A binder for this site on the bacterial ATP synthase delta subunit has to satisfy two kinds of chemistry at once. The target's helices present leucine, alanine and aromatic side chains, which favor greasy partners, among acidic and basic ones, which are costly to pull away from water. The problem is to cover the first kind while leaving the second either solvated or paired.

Target sequence: MRDIRVATRYAGALLESAHELGVVDAVAESYAAVLAIVKDRRDLGIFIESPQVATQEKKDLLRNVFGEQVEPVLLHFFYLLLDKNRIENTGDIGEVFARLVEAERGVIRAQVVTAIDLPADLEEQLGARLNEITGKTVIMEKCVDHAVIGGVKVTLGDKVLDGTVRTNLDLLRKTLEKVPVR

The starting design is a 93-residue minibinder: SLEELLKEFRKEFEEALRKMGLSEEEIKKIMAPGFENIDMRALMEAFKKRGISKEEAKEFVDRLEPIAEKVEKATGVNDLKNQFRLYEALWDD

Here is the predicted structure of the unmutated complex.
């Protein structure tokens, strides 16, 4: 079950602590790595979430598997999640944490759905234009969907854009709709 | 030496817990995992059981900070202060 309020509260606490220690980037890297490993090793997730396993056994496993590889504050944060019975929220917390760190770096994500795979030169031009329009560093998440109306759809993150940014994005969409498909 | 520093840390931590009124059984449980993994859940439960406020818990951590910082610098593990700040931020959850 997703609980965005819990995830935001816990991610905020982690970010504040990581800032105090000067290790925000290292914690962000560590968290992403842990989530990737747990996604790949489903047995770890099952063990950690099992009510049949004592909390100390779960902490021992996390230390043995991740202790040399992650920032100490992150390891202790996972202990906190276990102690607060919030370990099931680890994924949502990591997602919110990553977005908070990206926001501090001036980085945003754009969903780019096209009817066909974009040629490399158009992809480069689109990326440069999105950076220009937003004033930020845009990471494009590309997807091909032959059903897309107009041949291209660009969505920026999950926040409300100001009117100037929205107008420039609309102009970009119209420009992309003129690209020949052969 | 590191061994002497860790023994001093354990001694000071346990004495501070006794001053807060914790039983020897509670102290043993809290300290059993060692310096790098103090049982913060057991600590917080013992404090809440006795009506120890968040502010009093902060004073406890502040008293231990000098020895905890030495251990953290010697081991590279940012332990007690980091754990407490995380628990403090989420004290009422």
């Amino acid at each position: 079950m997703r609980d965005i309020r819990v995830a935001t509260r816990y991610a905020g606490a982690l970010l504040e602590s990581a800032h105090e220690l000067g290790v925000v980037d290292a914690v962000a890297e560590s968290y992403a790595a842990v989530l990737a490993i747990v996604k790949d090793r489903r047995d770890l997730g099952i063990f950690i979430e099992s009510p049949q396993v004592a909390t100390q056994e779960k902490k021992d496993l996390l230390r043995n598997v991740f202790g040399e590889q992650v920032e100490p504050v992150l390891l202790h944060f996972f202990y906190l999640l276990l102690d607060k019975n919030r370990i099931e929220n680890t994924g949502d917390i990591g997602e919110v944490f990553a977005r908070l760190v990206e926001a501090e770096r001036g980085v945003i994500r754009a969903q780019v759905v096209t009817a066909i795979d974009l040629p490399a030169d158009l992809e480069e031009q689109l990326g440069a234009r999105l950076n220009e329009i937003t004033g930020k560093t845009v990471i494009m998440e590309k997807c091909v969907d032959h059903a897309v109306i107009g041949g291209v759809k660009v969505t920026l993150g999950d926040k409300v854009l100001d009117g100037t940014v929205r107008t420039n994005l609309d102009l970009l969409r119209k420009t992309l709709e003129k690209v020949p498909v052969r | 030496s590191l061994e002497e520093l860790l023994k001093e840390f354990r001694k000071e931590f346990e004495e501070a817990l006794r001053k807060m009124g914790l039983s020897e059984e509670e102290i043993k449980k809290i300290m059993a995992p060692g310096f790098e993994n103090i049982d913060m859940r057991a600590l917080m439960e013992a404090f809440k059981k006795r009506g120890i406020s968040k502010e009093e818990a902060k004073e406890f951590v502040d008293r231990l900070e000098p020895i905890a910082e030495k251990v953290e610098k010697a081991t590279g593990v940012n332990d007690l202060k980091n754990q407490f700040r995380l628990y403090e931020a989420l004290w009422d959850d």

All structures and changes in binding described here come from computer prediction, not from laboratory measurement.

In the starting model, the binder's fifth helix makes most of the contacts, with help from the third helix and some loop residues. Each round applies its replacements to the best design so far, the incumbent, and is judged against it.

## Round 1: E36G and Y87M

Together, E36G and Y87M are predicted to be severely damaging. In the incumbent, binder Tyr87 rests against target Leu80 and Asp83 and hydrogen bonds to the latter, while binder loop residue Glu36 only grazes target Arg63 and His76. The variant cannot be placed reliably on the target. Methionine lacks tyrosine's ring and hydroxyl, a plausible cause, though glycine may also loosen the loop.

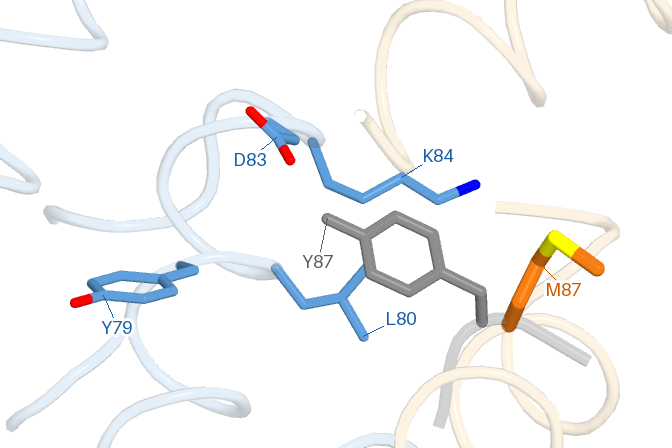
Y87M, with the old side chain in gray, the new one in orange, and target Tyr79, Leu80, Asp83 and Lys84 in blue. Here and below, any dashes link polar atoms that lie close in one sampled model; only those that persist from model to model count as bonds in the text.

## Round 2: G76M and V77Y

The pair G76M and V77Y is predicted to be highly damaging. Binder Gly76 just brushes target Pro72, and its loop neighbor Val77 has no consistent partner, so lost contacts hardly explain why no convincing complex forms. The loop may need glycine's backbone freedom, or it may lack room for larger side chains.

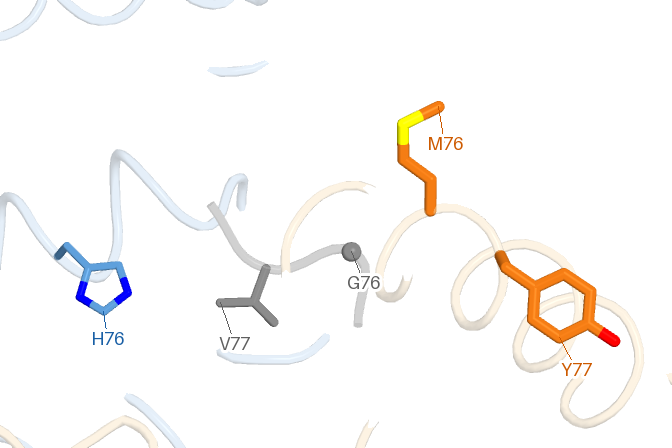
G76M and V77Y, overlaid on the incumbent's pose, with target His76.

## Round 3: N37M and D93L

Combining N37M with D93L is strongly damaging in the prediction. Binder Asn37, in a loop, lies against target Tyr79. Asp93, at the binder's tail, touches and hydrogen bonds to target Tyr10, makes a backbone hydrogen bond to target Lys84, and forms a salt bridge with target Arg86. Leucine cannot supply that charge or any side-chain hydrogen bond, which may be why the binding mode becomes uncertain, although N37M could share the blame.

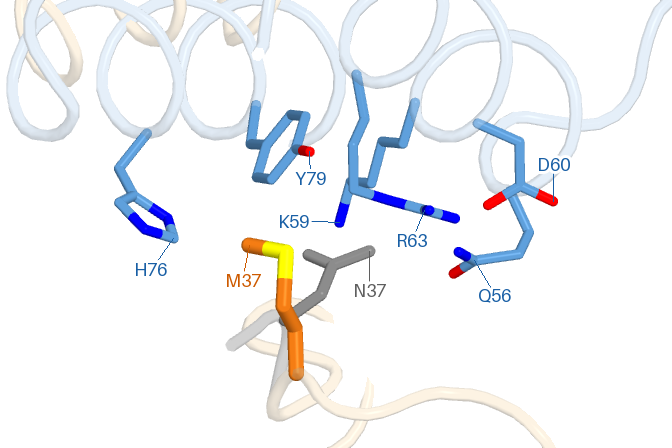
N37M, superimposed on the incumbent's pose, with target residues including Lys59, Arg63 and Tyr79.

## Round 4: R41L and Y87N

R41L with Y87N is predicted to be very damaging. Binder Arg41, on the third helix, and binder Tyr87 both meet target Asp83 in the incumbent. Leucine removes a positive charge beside that acid, and asparagine is probably too short to reach where tyrosine does. Either could account for the lack of a dependable pose.

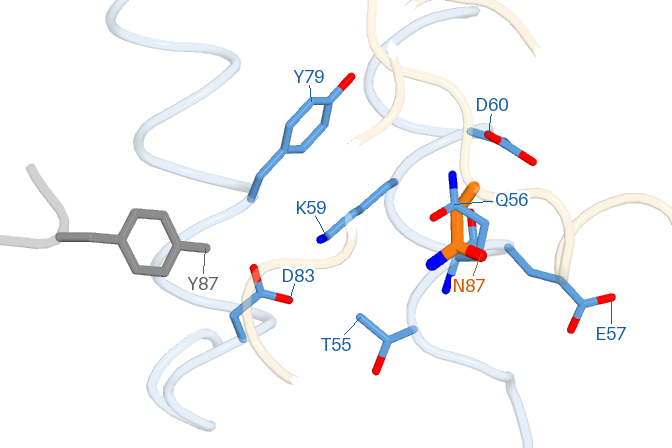
Y87N, overlaid on the incumbent's pose, with target residues including Lys59, Tyr79 and Asp83.

## Round 5: R85H and Y87I

The replacements R85H and Y87I are computed to be severely damaging. Binder Arg85 normally leans on target Glu20 and forms a salt bridge with it, a role that suits the shorter, mostly neutral histidine poorly. Isoleucine keeps binder position 87 hydrophobic but cannot hydrogen bond through its side chain to target Asp83. With no trustworthy complex to inspect, both losses remain suspects.

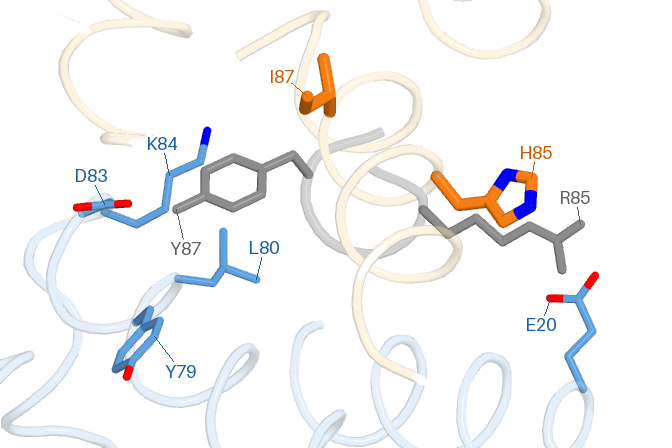
R85H and Y87I, mapped onto the incumbent's pose, with target Glu20, Leu80, Asp83 and neighbors.

## Round 6: N82E and R85K

For N82E plus R85K, the predicted effect is highly damaging. In the incumbent, binder Asn82 sits against target Leu21, next to the target Glu20 that pairs with binder Arg85. The variant has no well-defined placement. A new glutamate may be repelled by that acid, and lysine, though still positive, may miss arginine's reach and hydrogen-bonding geometry.

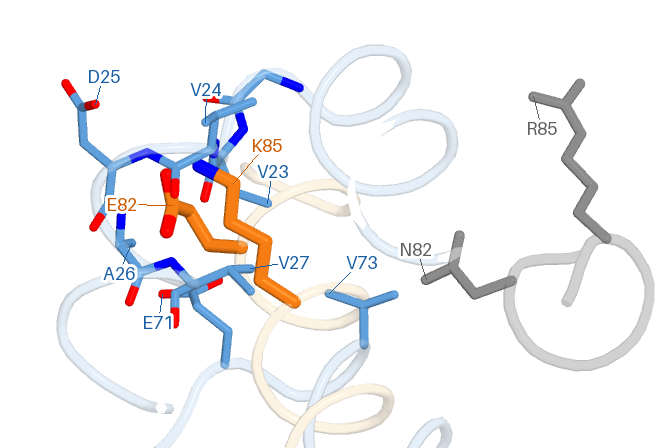
N82E and R85K, overlaid on the incumbent's pose, with target residues including Val23, Asp25, Glu71 and Val73.

## Round 7: F35P and D39S

Together, F35P and D39S are predicted to be strongly advantageous. Neither binder loop position holds a stable contact with the target before or after, so direct contacts do not explain the gain. Proline might restrict the loop to a useful shape, or serine might help start the following helix while shedding a negative charge. Their contributions cannot be separated, and both carry forward into the new incumbent.

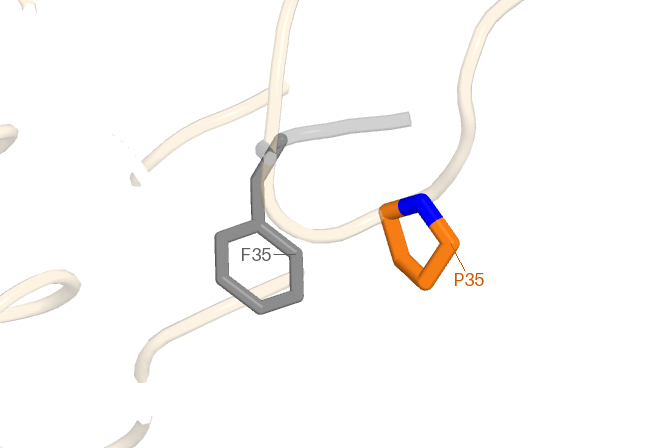
F35P, with the old binder superimposed on the new pose and no target residue near enough to draw.

## Round 8: N82H and L90K

Pairing N82H with L90K is predicted to be very damaging. Binder Leu90, on the fifth helix, nestles among target Arg9, Tyr10, Ala13 and Leu80. Lysine would bring a positive charge into that largely nonpolar patch, beside an arginine, a likely reason the model finds no secure fit. Histidine at binder position 82 may also disturb the contact with target Leu21.

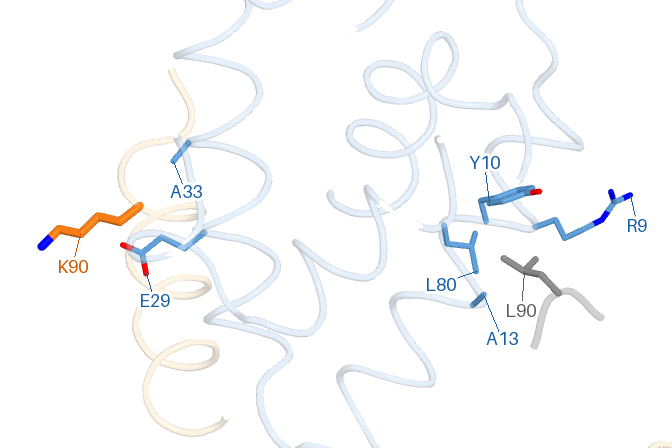
L90K, mapped onto the incumbent's pose, with target residues including Arg9, Tyr10, Ala13 and Leu80.

## Round 9: Q83Y and Y87F

Q83Y with Y87F is predicted to be tolerated, leaving the design about level with the incumbent. Binder Gln83 lies against target His76, whereas the new Tyr83 contacts target Tyr79, Leu80 and Asp83 and hydrogen bonds to that aspartate. Binder Phe87 loses the equivalent bond and only skims target Leu80.

The binder also shifts. Its Arg41 gains a hydrogen bond to the backbone of target Leu82, and its Met44 meets target Asp83 and Lys84, while its Asn82 and Arg85 let go of target Leu21 and Glu20. The new tyrosine appears to take over the old one's job from a helical turn away. With no net gain, neither replacement is kept.

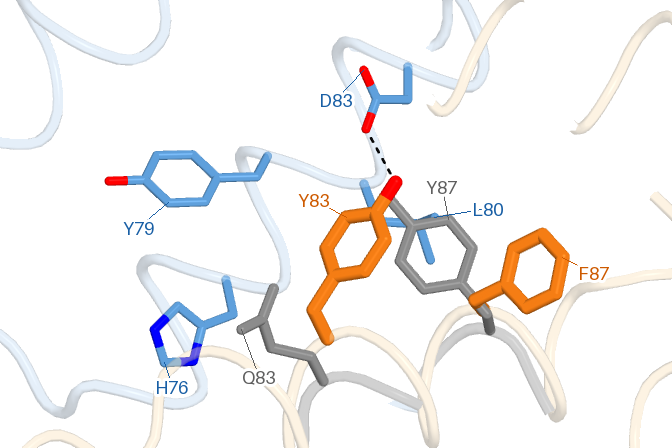
Q83Y and Y87F with target His76, Tyr79, Leu80 and Asp83.

## Round 10: R41K and Y87N

The prediction for R41K and Y87N is that they are severely damaging. Lysine preserves the charge of binder Arg41 beside target Asp83, yet no reliable complex emerges. Suspicion falls on the loss of binder Tyr87, with its packing against target Leu80 and its hydrogen bond to target Asp83, though Y87N is not tested alone.

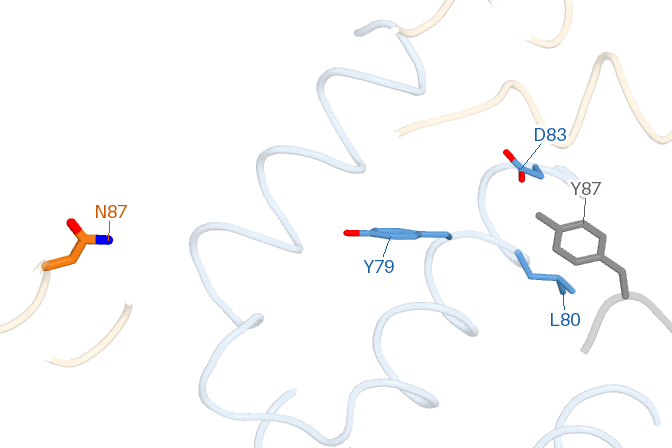
Y87N, superimposed on the incumbent's pose, with target Tyr79, Leu80 and Asp83.

## Round 11: Q83D and R85H

Q83D and R85H are modelled as strongly damaging. They remove the binder glutamine that touches target His76 and the binder arginine that pairs with target Glu20, and the binder's placement becomes uncertain. Both make the fifth helix more negative, which may sit badly with a site flanked by target Glu20 and Asp83.

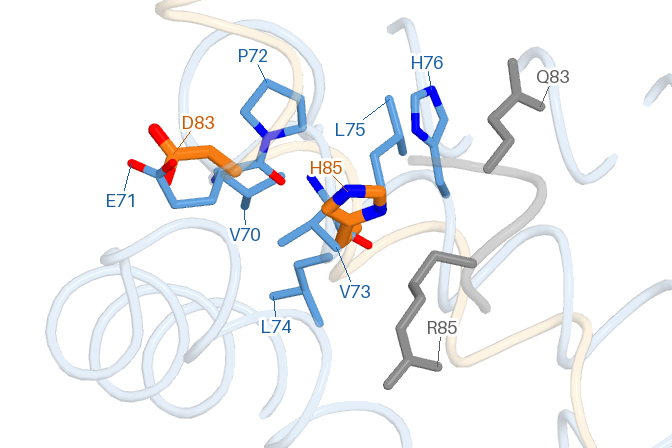
Q83D and R85H, overlaid on the incumbent's pose, with the target stretch from Val70 to His76.

## Round 12: R85P and Y87F

Introducing R85P alongside Y87F is predicted to be highly damaging. Proline gives up the salt bridge to target Glu20 and is likely to distort the binder's fifth helix. Phenylalanine drops the hydroxyl that bonds to target Asp83, this time with no tyrosine at binder position 83 to stand in. The model offers no credible pose that could distinguish these explanations.

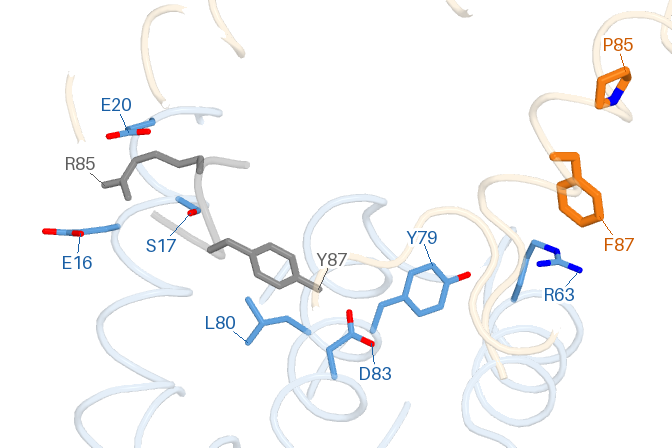
R85P and Y87F, mapped onto the incumbent's pose, with target residues including Glu20, Leu80 and Asp83.

## Round 13: N82I and Q83F

The pair N82I and Q83F is predicted to be advantageous. Binder position 82 switches partners, from target Leu21 as asparagine to target His76 as isoleucine. Binder position 83 gives up that histidine and, as phenylalanine, has no persistent contact.

Farther along the helix, binder Tyr87 gains a hydrogen bond to the backbone of target Leu80, and binder Ala89 and Trp91 gain backbone hydrogen bonds to target Arg9 and Lys84, respectively. Binder Leu86 loses contact with target His76, and binder Leu90 loses its backbone bond to target Lys84. The more hydrophobic pair may help by reseating the helix, though neither can be credited alone. Both join the incumbent.

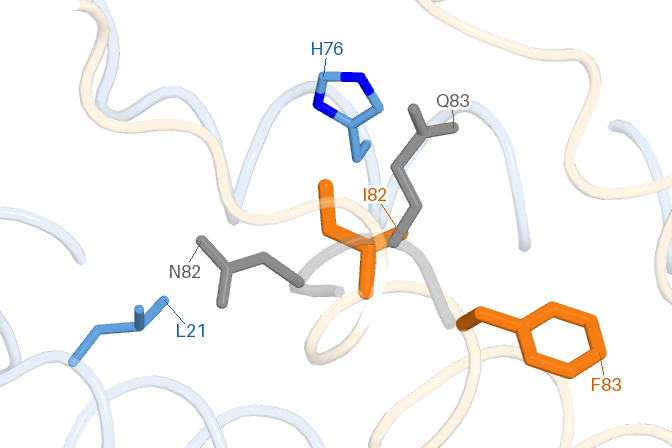
N82I and Q83F with target Leu21 and His76.

## Round 14: E72D and Y87A

E72D combined with Y87A is computed to be severely damaging. Binder Glu72, on the fourth helix, makes only glancing contact with target Leu21, and aspartate keeps its charge. Alanine strips away the ring and hydroxyl with which binder Tyr87 engages target Leu80 and Asp83, making it the likelier reason that no clear binding mode remains.

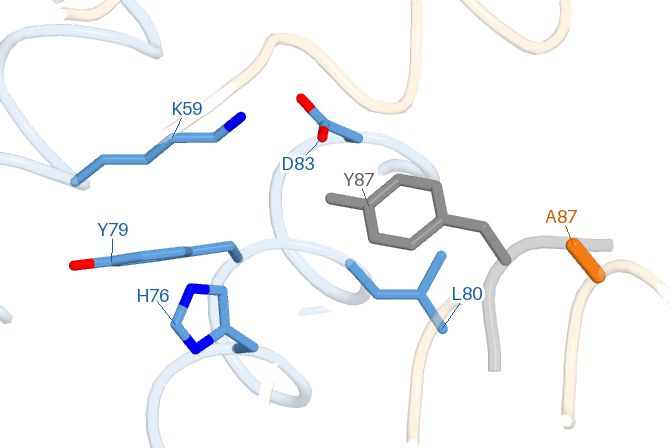
Y87A, overlaid on the incumbent's pose, with target residues including Tyr79, Leu80 and Asp83.

## Round 15: G76M and L90K

Together, G76M and L90K are predicted to be very damaging. Binder Gly76 scarcely reaches target Pro72, whereas binder Leu90 still fills the patch around target Tyr10 and Ala13. The variant has no dependable pose. Burying a lysine is the obvious concern, but each replacement has also appeared in another badly affected pair, so either could be responsible.

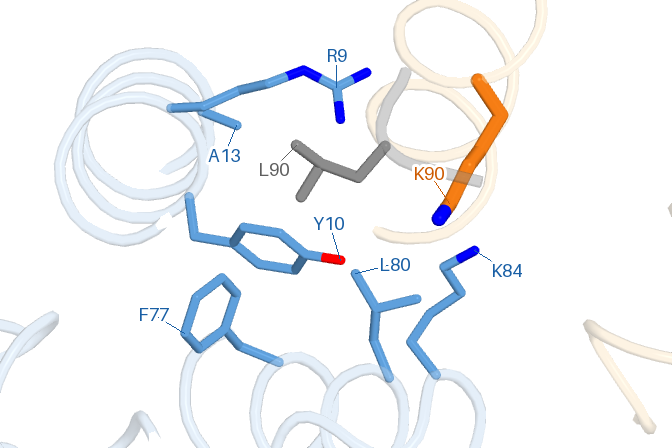
L90K, superimposed on the incumbent's pose, with target residues including Arg9, Tyr10, Ala13 and Leu80.

## What the target wants

The best design of the series carries F35P, D39S, N82I and Q83F, a set predicted to be strongly advantageous over the start.

Its sequence is: SLEELLKEFRKEFEEALRKMGLSEEEIKKIMAPGPENISMRALMEAFKKRGISKEEAKEFVDRLEPIAEKVEKATGVNDLKIFFRLYEALWDD

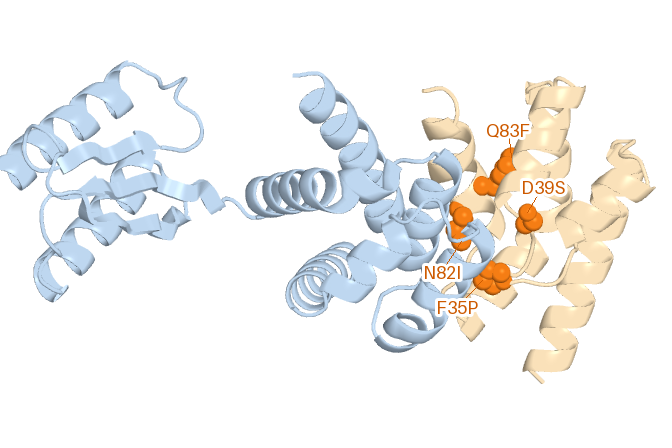
The whole final complex, with the target in pale blue, the binder in pale orange and side chains that differ from the start as orange spheres.

In this confidently modelled complex, the binder's fifth helix carries most of the interface. The predictions favor hydrophobic side chains along its contact face: binder Ile82 against target His76, binder Leu86 against target Ala13 and Phe77, binder Leu90 among target Arg9, Tyr10, Ala13 and Leu80, and binder Trp91 over target Leu80, Asp83 and Lys84.

They also favor a tyrosine that can both cover target Leu80 and hydrogen bond to target Asp83. Binder Tyr87 does this, and its replacement is tolerated only in the variant with tyrosine at binder position 83. Arginine suits binder position 85, opposite target Glu20, although a shifted pose can manage without the salt bridge. In the binder's loop, the favored combination is Pro35 with Ser39, and in the final model that proline rests against target Lys59 and Arg63.

Because the replacements come in pairs, warnings about single positions are inferences. With that caveat, the predictions argue against removing the binder's Tyr87 without a substitute, putting a positive charge at its position 90, adding acids at its positions 82 or 83, exchanging its Arg85, crowding its loop at Gly76 and Val77, or making its Asn37 and Asp93 hydrophobic.